User: How does this 89-residue minibinder sit on its target, an SRPBCC domain-containing protein from Croceibacterium xixiisoli?

Target: MAPEREIVTSARIAAPPQRVWAVLSDGAAYPQWNPFITRFDGVLAPGRRVTMTLTPRTGQAMEISPQLVRVRPGRELRWRGELILPGVFDGEHYFILAPTDAGGTRLTHGERFSGMLPWLIGVERFRGDFEALNRALARRAENSEASPLPRSIP

Starting design: MEEELSKKLKKLLKFFFSEEELKELLKKAKFYKAKGVPSEYKVNHPEAEKVLVLELPSESDPSKVNRVTIQFDKDLDLVGVLGQTVPKQ

Predicted complex (target, then binder):
């Protein structure tokens, strides 16, 4: 069994989960706000592969084609993929949204890594990228209060 | 030597490491034919023809490094990766 590493970050967002989801689920808009996932093309449905560009702060961008594992509107977006070969560098990336008593959202944003390379290289270099994404997501969701909430989404 | 790395491995290394970090990493890189690799770096893929050995910092112990043995077939496609944690040289 390959070793595992995990990054878990959290943030509080002053916008309801439906508004945060509207930002997360609009893949075409990712280049406008997301400092780490700078492209997200494809159909947002479980089982579908999408195309993403990962742009870390300290390295060069890479294109990946992960498979969506979970798409739960207003609650969870999760995907799984590999960078080279299965078992060498695999990841399961997730966003979990929960409402707060104040009408906002508690975000849990993380990735479970497996394979020989995440263990050998270490993954903590990406924590800053995850936290920058969280801040950009919060800013965009909070600033979209000037726009109507979207209608129900799939 | 660097020109012989697989395209996928080069993208992965550039994704993780800045240009400066990668230059330092590759200065210590050792390239072997699989049958000529020192015996402690056992090759576990029979199709392996070439091996690249890199040393990465150990996050848990600064007196050690993670030695990564990357195995390639005759077409320079990656076929396997092995890791060891060893004392710094």
């Amino acid at each position: 069994m390959a070793p595992e590493r995990e990054i878990v970050t959290s943030a509080r967002i002053a916008a309801p989960p439906q508004r945060v989801w509207a930002v997360l689920s609009d893949g075409a808009a990712y280049p406008q706000w997301n400092p780490f996932i700078t492209r997200f093309d494809g159909v947002l449905a479980p089982g579908r592969r999408v195309t993403m560009t990962l742009t870390p702060r300290t390295g060069q961008a890479m294109e990946i084609s992960p498979q969506l594992v979970r798409v739960r509107p207003g609650r969870e977006l999760r995907w799984r993929g590999e960078l080279i070969l299965p078992g060498v560098f695999d990841g399961e990336h997730y966003f979990i949204l929960a409402p707060t008593d104040a009408g906002g959202t508690r975000l849990t944003h993380g990735e479970r890594f497996s394979g020989m390379l995440p263990w050998l290289i270490g993954v903590e270099r990406f924590r800053g990228d995850f936290e920058a994404l969280n801040r950009a997501l919060a800013r965009r969701a909070e600033n979209s209060e000037a726009s109507p909430l979207p209608r129900s989404i799939p | 030597m660097e020109e012989e790395l697989s395209k996928k491995l080069k993208k992965l290394l550039k994704f993780f490491f800045s240009e400066e970090e990668l230059k330092e990493l590759l200065k210590k890189a050792k390239f072997y034919k699989a049958k000529g690799v020192p015996s402690e770096y056992k090759v576990n893929h029979p199709e392996a023809e070439k091996v690249l050995v890199l040393e990465l910092p150990s996050e848990s112990d600064p007196s050690k490094v993670n030695r990564v043995t990357i195995q390639f077939d005759k077409d320079l496609d990656l076929v396997g990766v092995l890791g060891q944690t060893v004392p710094k040289q």

Expert: All structures and binding effects here are computed, not measured. On the binder's first helix, Phe15 rests against target Leu54, Pro56, Met62 and Phe126, and Phe16 against target Leu83, Phe89, Ile121, Arg125 and Phe126. The binder's strands cover target Val88, Leu120 and Ile121.

User: What do the binder replacements Phe16Arg/Val81Leu do in the first round?

Expert: They are predicted to impair binding severely. Phe16 gives way to a charged side chain in mostly hydrophobic surroundings, a likely cause, though strand residue Val81, against target Val88, changes too. No reliable pose emerges.

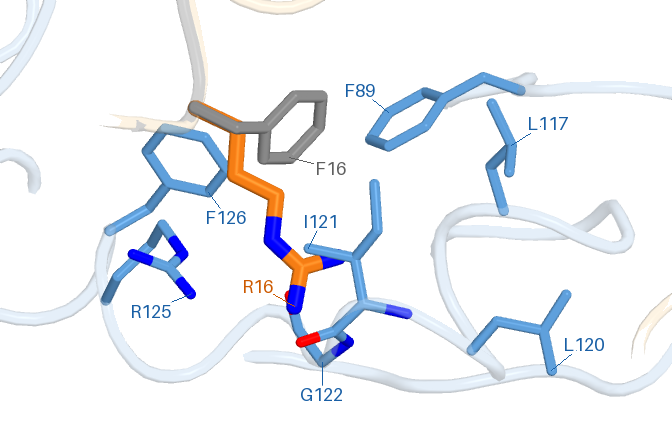
Phe16Arg is overlaid on the earlier pose near target Phe89, Ile121 and Phe126, with the old side chain gray, the new orange and target residues blue. Each close-up shows one of several predicted models, with close polar atoms joined by dashes; the description keeps to bonds found in a majority of the models.

User: What about Phe15Lys/Leu56Arg?

Expert: Computed binding goes down. Phe15 and strand residue Leu56, which touches target Ile121, both trade hydrophobic side chains for positive ones. These probably suit the nonpolar surface poorly, but the new contacts are uncertain.

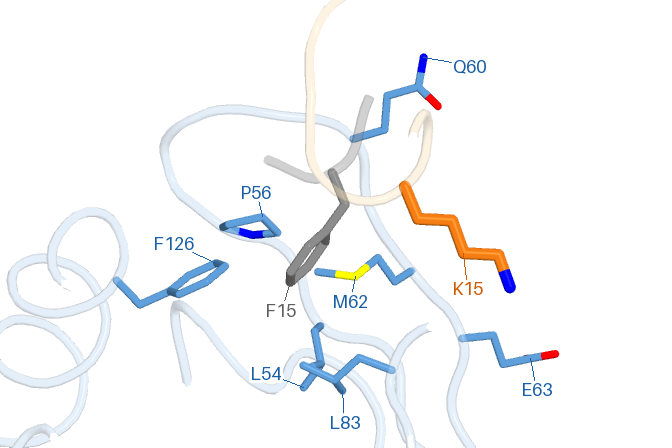
Phe15Lys is shown with target Leu54, Pro56, Met62 and Phe126.

User: And Leu12Gln/Phe17His/Ser18Thr/Val81Thr?

Expert: This set is predicted to impair binding. Originally, Leu12 meets target Leu83 and Ile84, while loop residues Phe17 and Ser18 meet target Arg125 and Thr58. Added polarity may weaken the packing, though the variant cannot be placed confidently.

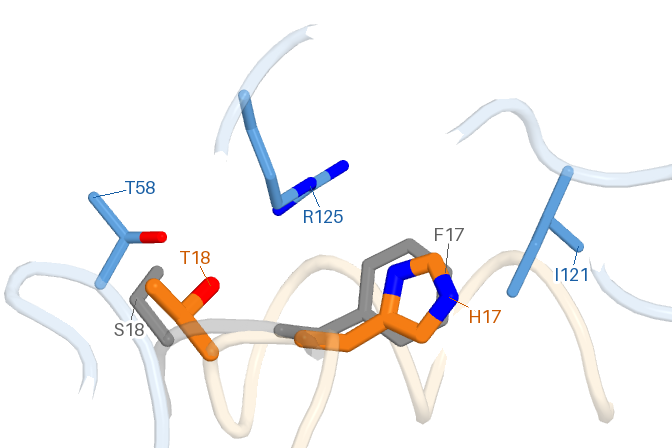
Phe17His and Ser18Thr appear with target Thr58, Ile121 and Arg125.

User: How does Lys8Tyr/Phe17Gln fare?

Expert: Predicted binding drops. The contacts at stake are helix residue Lys8 on target Ile84 and Phe17 on target Arg125. Without a dependable pose, the cause stays open.

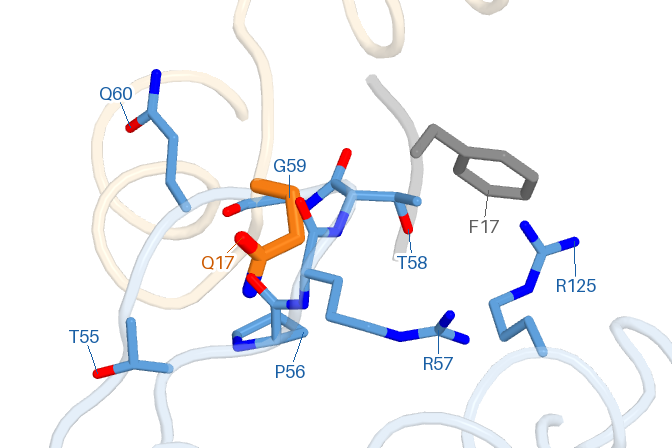
Phe17Gln is overlaid on the earlier pose near target Thr58 and Arg125.

User: What happens with Leu56Met/Gln84Leu?

Expert: Computed binding is about the same, so the starting design stays. On the strands, Met56 meets target Leu120 instead of Ile121, and Leu84 grazes target Trp119. Other packing shifts and binder Asn66 loses a hydrogen bond, so gains and losses may cancel.

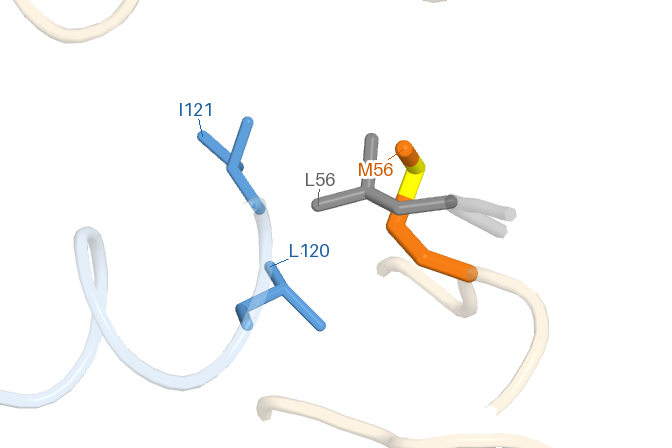
Leu56Met is shown beside target Leu120 and Ile121.

User: And Ser60Asp/Val81Ile?

Expert: The pair is predicted to improve binding and becomes the best design so far. Loop residue Ser60 has no steady contact, whereas Asp60 forms a salt bridge with target Arg5. The larger Ile81 meets target Leu117 instead of Val88. Either charge pairing or hydrophobic fit could be responsible.

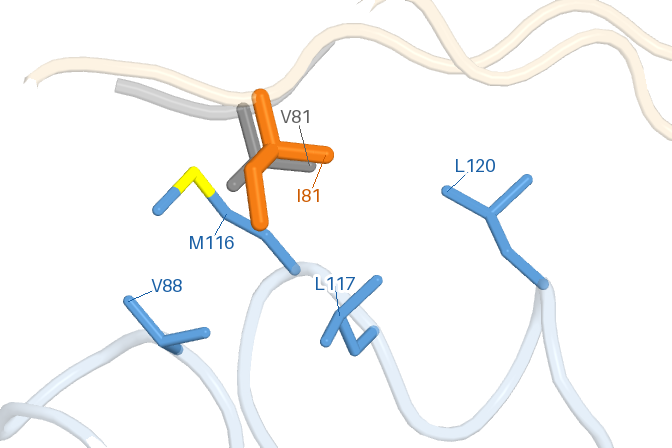
Val81Ile appears among target Val88, Met116, Leu117 and Leu120.

User: On that design, what does Phe16Gln/Val37Ile/Asp60Glu/Asp77Glu do?

Expert: Computed binding falls sharply, with no trustworthy pose. Loop residues Val37 and Asp77 have no steady contacts to lose, so suspicion falls on removing the Phe16 ring or lengthening the acid that pairs with target Arg5.

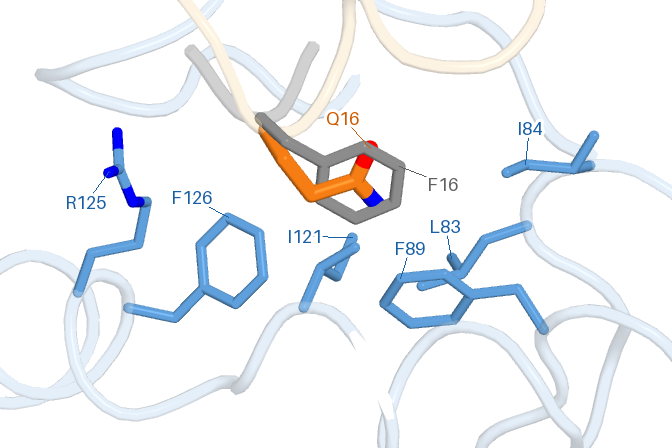
Phe16Gln is shown with target Leu83, Phe89, Ile121 and Phe126.

User: What about Lys14Arg/Phe16Arg/Asp60Asn/Ile81Tyr?

Expert: These are predicted to impair binding greatly. They remove the Phe16 ring and the charge facing target Arg5, and alter the residues against target Gln60 and Leu117. The pose is unresolved, so any could contribute.

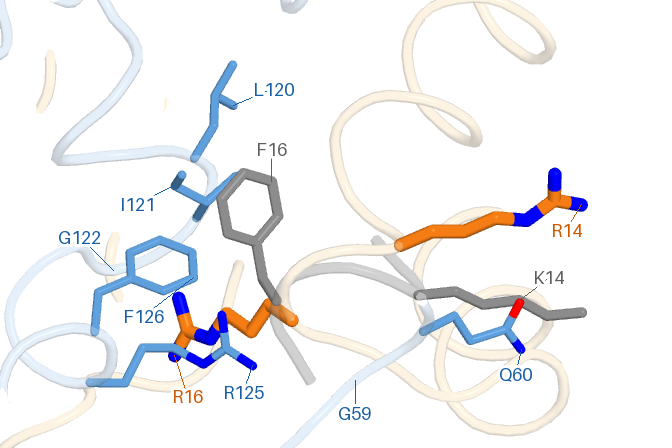
Phe16Arg and Lys14Arg appear with target Gln60, Ile121, Arg125 and Phe126.

User: And Leu52Ala/Gln84Lys?

Expert: Computed binding goes up, and both strand replacements carry forward. The contacts don't explain it: binder position 52 has no steady partner, and position 84 only brushes target Leu120, before and after.

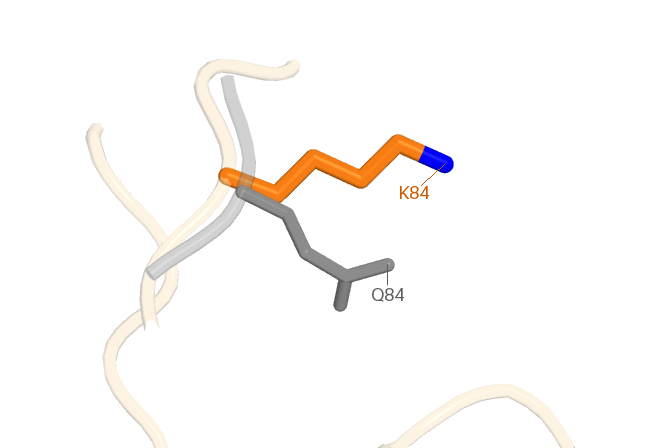
Gln84Lys is shown with no target residue close enough to draw.

User: How does Leu56Tyr/Asn66Gln/Val68Thr/Leu78Arg compare?

Expert: Predicted binding is lower than for the best design so far. Tyr56 still meets target Ile121, but Gln66 loses the hydrogen bond to target Leu120's backbone. Thr68 only grazes that leucine, and loop residue Arg78 loosens the contact with target Leu85 and Val88. Polar groups may fit these nonpolar patches poorly.

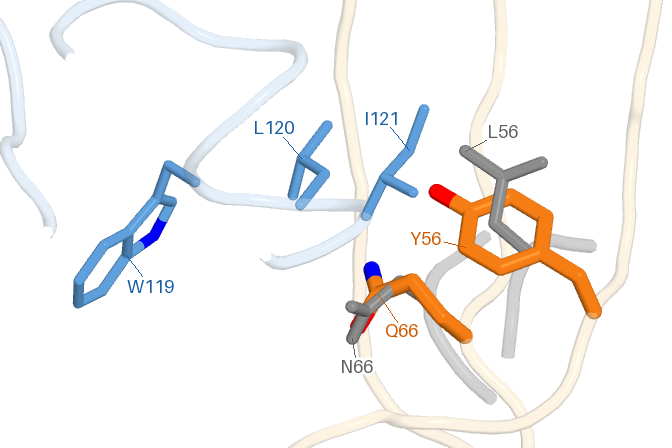
Asn66Gln and Leu56Tyr appear beside target Trp119, Leu120 and Ile121.

User: What comes of Ser6Lys/Lys14Gln/Lys42Pro/Val68Ala?

Expert: This round is predicted to improve binding, and all four are kept. Gln14 retains the hydrogen bond with target Gln60, which runs between backbones, Ala68 still meets target Leu120, and positions 6 and 42 make no steady contact. Binder Leu12 and Phe16 gain contact with target Leu117, so the helix may settle better, although Asn66 loses its hydrogen bond.

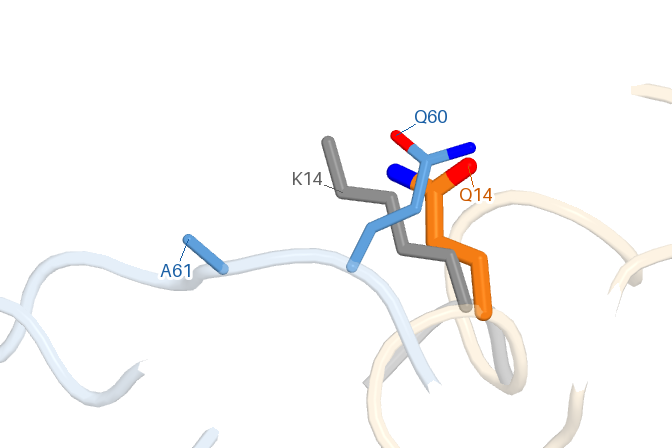
Lys14Gln is shown with target Gln60 and Ala61.

User: And Phe15Met/Leu82Tyr?

Expert: Computed binding goes down. Met15 keeps the ring's partners except target Leu83, while strand position 82 skims target Met116 either way. A flexible chain may fill this patch less well than a flat ring.

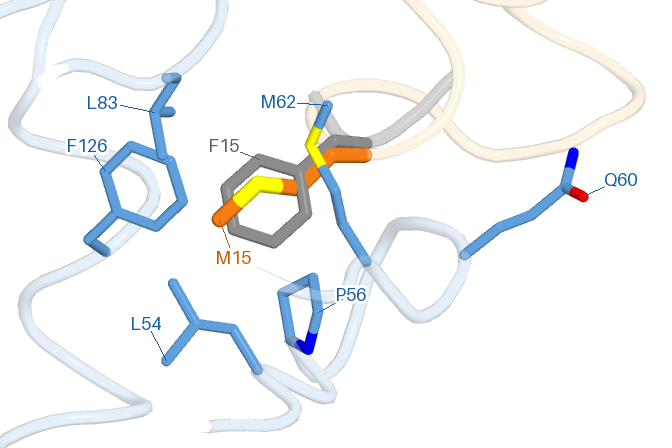
Phe15Met appears among target Leu54, Pro56, Met62, Leu83 and Phe126.

User: What about Lys8Ala/His45Ser/Asp75Asn/Leu82Ala?

Expert: Computed binding rises, making this the best design so far. Ala82 skims target Met116 as leucine does, and the other three positions have no steady contact before or after. Binder Ser18 gains packing against target Thr58 while Leu12 loses target Leu117, which leaves the gain without a clear explanation.

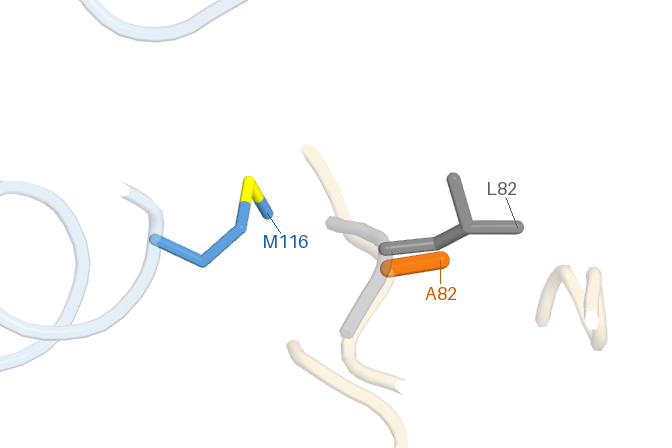
Leu82Ala is shown beside target Met116.

User: What does Phe15Lys/Phe16Asn/Asp60Ser/Val79Leu do?

Expert: It is predicted to impair binding heavily. Lys15 keeps only target Met62. Asn16 holds target Ile121 and its backbone hydrogen bond to Arg125, but loses Phe89, Leu117 and Phe126. Ser60 gives up the salt bridge, and Leu79's faint touch on target Leu85 seems little compensation.

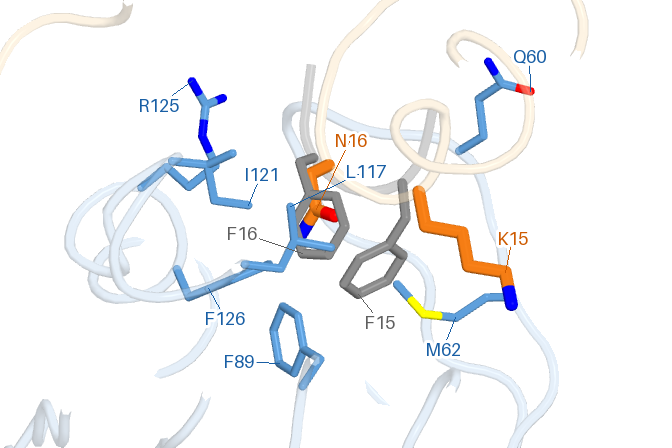
Phe16Asn and Phe15Lys appear with target Met62, Phe89, Ile121 and Phe126.

User: And Phe15Gln/Asn66Met?

Expert: Computed binding drops steeply. Gln15 loses target Leu54, Pro56 and Phe126. Met66 still lies against target Trp119 and Leu120, but lacks asparagine's hydrogen bond to the Trp119 backbone. Binder Glu59 also sits near the like-charged target Glu124. Each could contribute.

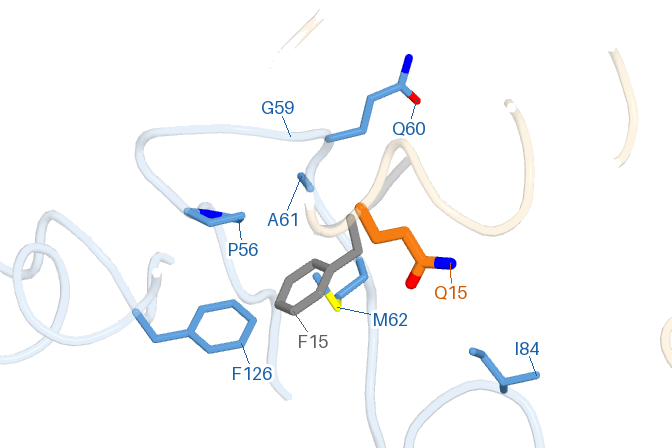
Phe15Gln is shown with target Pro56, Met62 and Phe126.

User: How about Leu12Val/Leu13Ile/Phe16Met/Glu19Met?

Expert: Predicted binding goes far down. Val12 now only grazes target Ile84, Ile13 loses its light contacts, and Met16 loses target Leu117, though Met19 on the second helix packs more against target Gln60. Hydrophobicity alone seems insufficient: shape may matter, and valine and isoleucine generally favor helices less than leucine does.

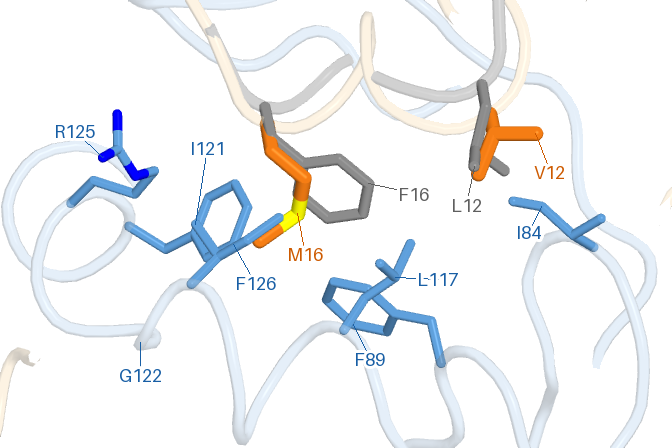
Phe16Met and Leu12Val appear with target Ile84, Phe89, Leu117 and Ile121.

User: And Phe15Gln/Phe16Gly/Glu19Gln/Ala68Pro?

Expert: A large loss of binding is predicted, with no reliable pose. Both rings disappear, glycine can destabilize the helix, and proline may distort the strand facing target Trp119 and Leu120.

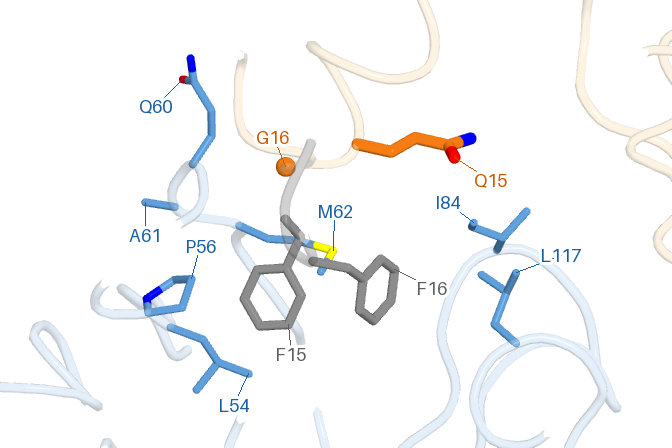
Phe15Gln and Phe16Gly are overlaid on the earlier pose near target Leu54, Pro56, Met62 and Leu117.

User: Which design comes out best, and what does this target want?

Expert: The design reached with Lys8Ala/His45Ser/Asp75Asn/Leu82Ala is best, with predicted binding far above the start. It also carries Ser60Asp/Val81Ile, Leu52Ala/Gln84Lys and Ser6Lys/Lys14Gln/Lys42Pro/Val68Ala.

Final design: MEEELKKALKKLLQFFFSEEELKELLKKAKFYKAKGVPSEYPVNSPEAEKVAVLELPSEDDPSKVNRATIQFDKNLDLVGIAGKTVPKQ

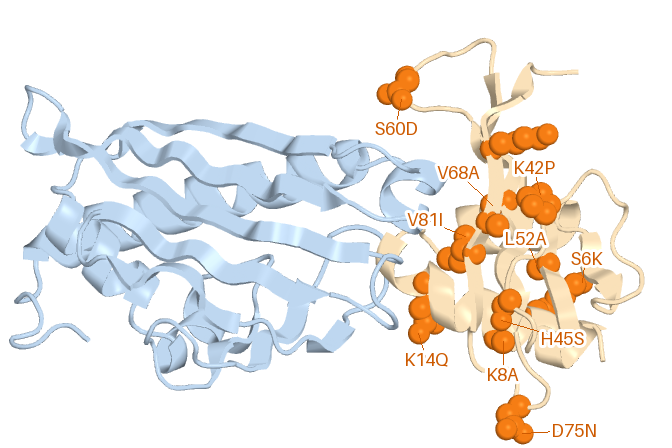
The final complex shows the target in pale blue and the binder in pale orange, with side chains that differ from the start as orange spheres.

Its interface is modelled with confidence. The predictions favor phenylalanine at binder position 15, against target Leu54, Pro56, Met62 and Phe126, and at 16, against target Phe89, Leu117, Ile121 and Phe126, flanked by binder Leu12 and Phe17. They favor nonpolar side chains at binder positions 56, 68, 78 and 81, covering target Val88 and the helix from Met116 to Ile121. Binder Glu59 and Asp60 supply acids for target Arg5, while binder Asn66 and Thr85 hydrogen-bond to target Trp119.

Because replacements come in groups, individual roles remain inferences. Still, the predictions argue against putting charge on the hydrophobic patches, removing the acid at 60 and, above all, replacing Phe15 or Phe16: every variant that does so, even with methionine, has lower computed binding.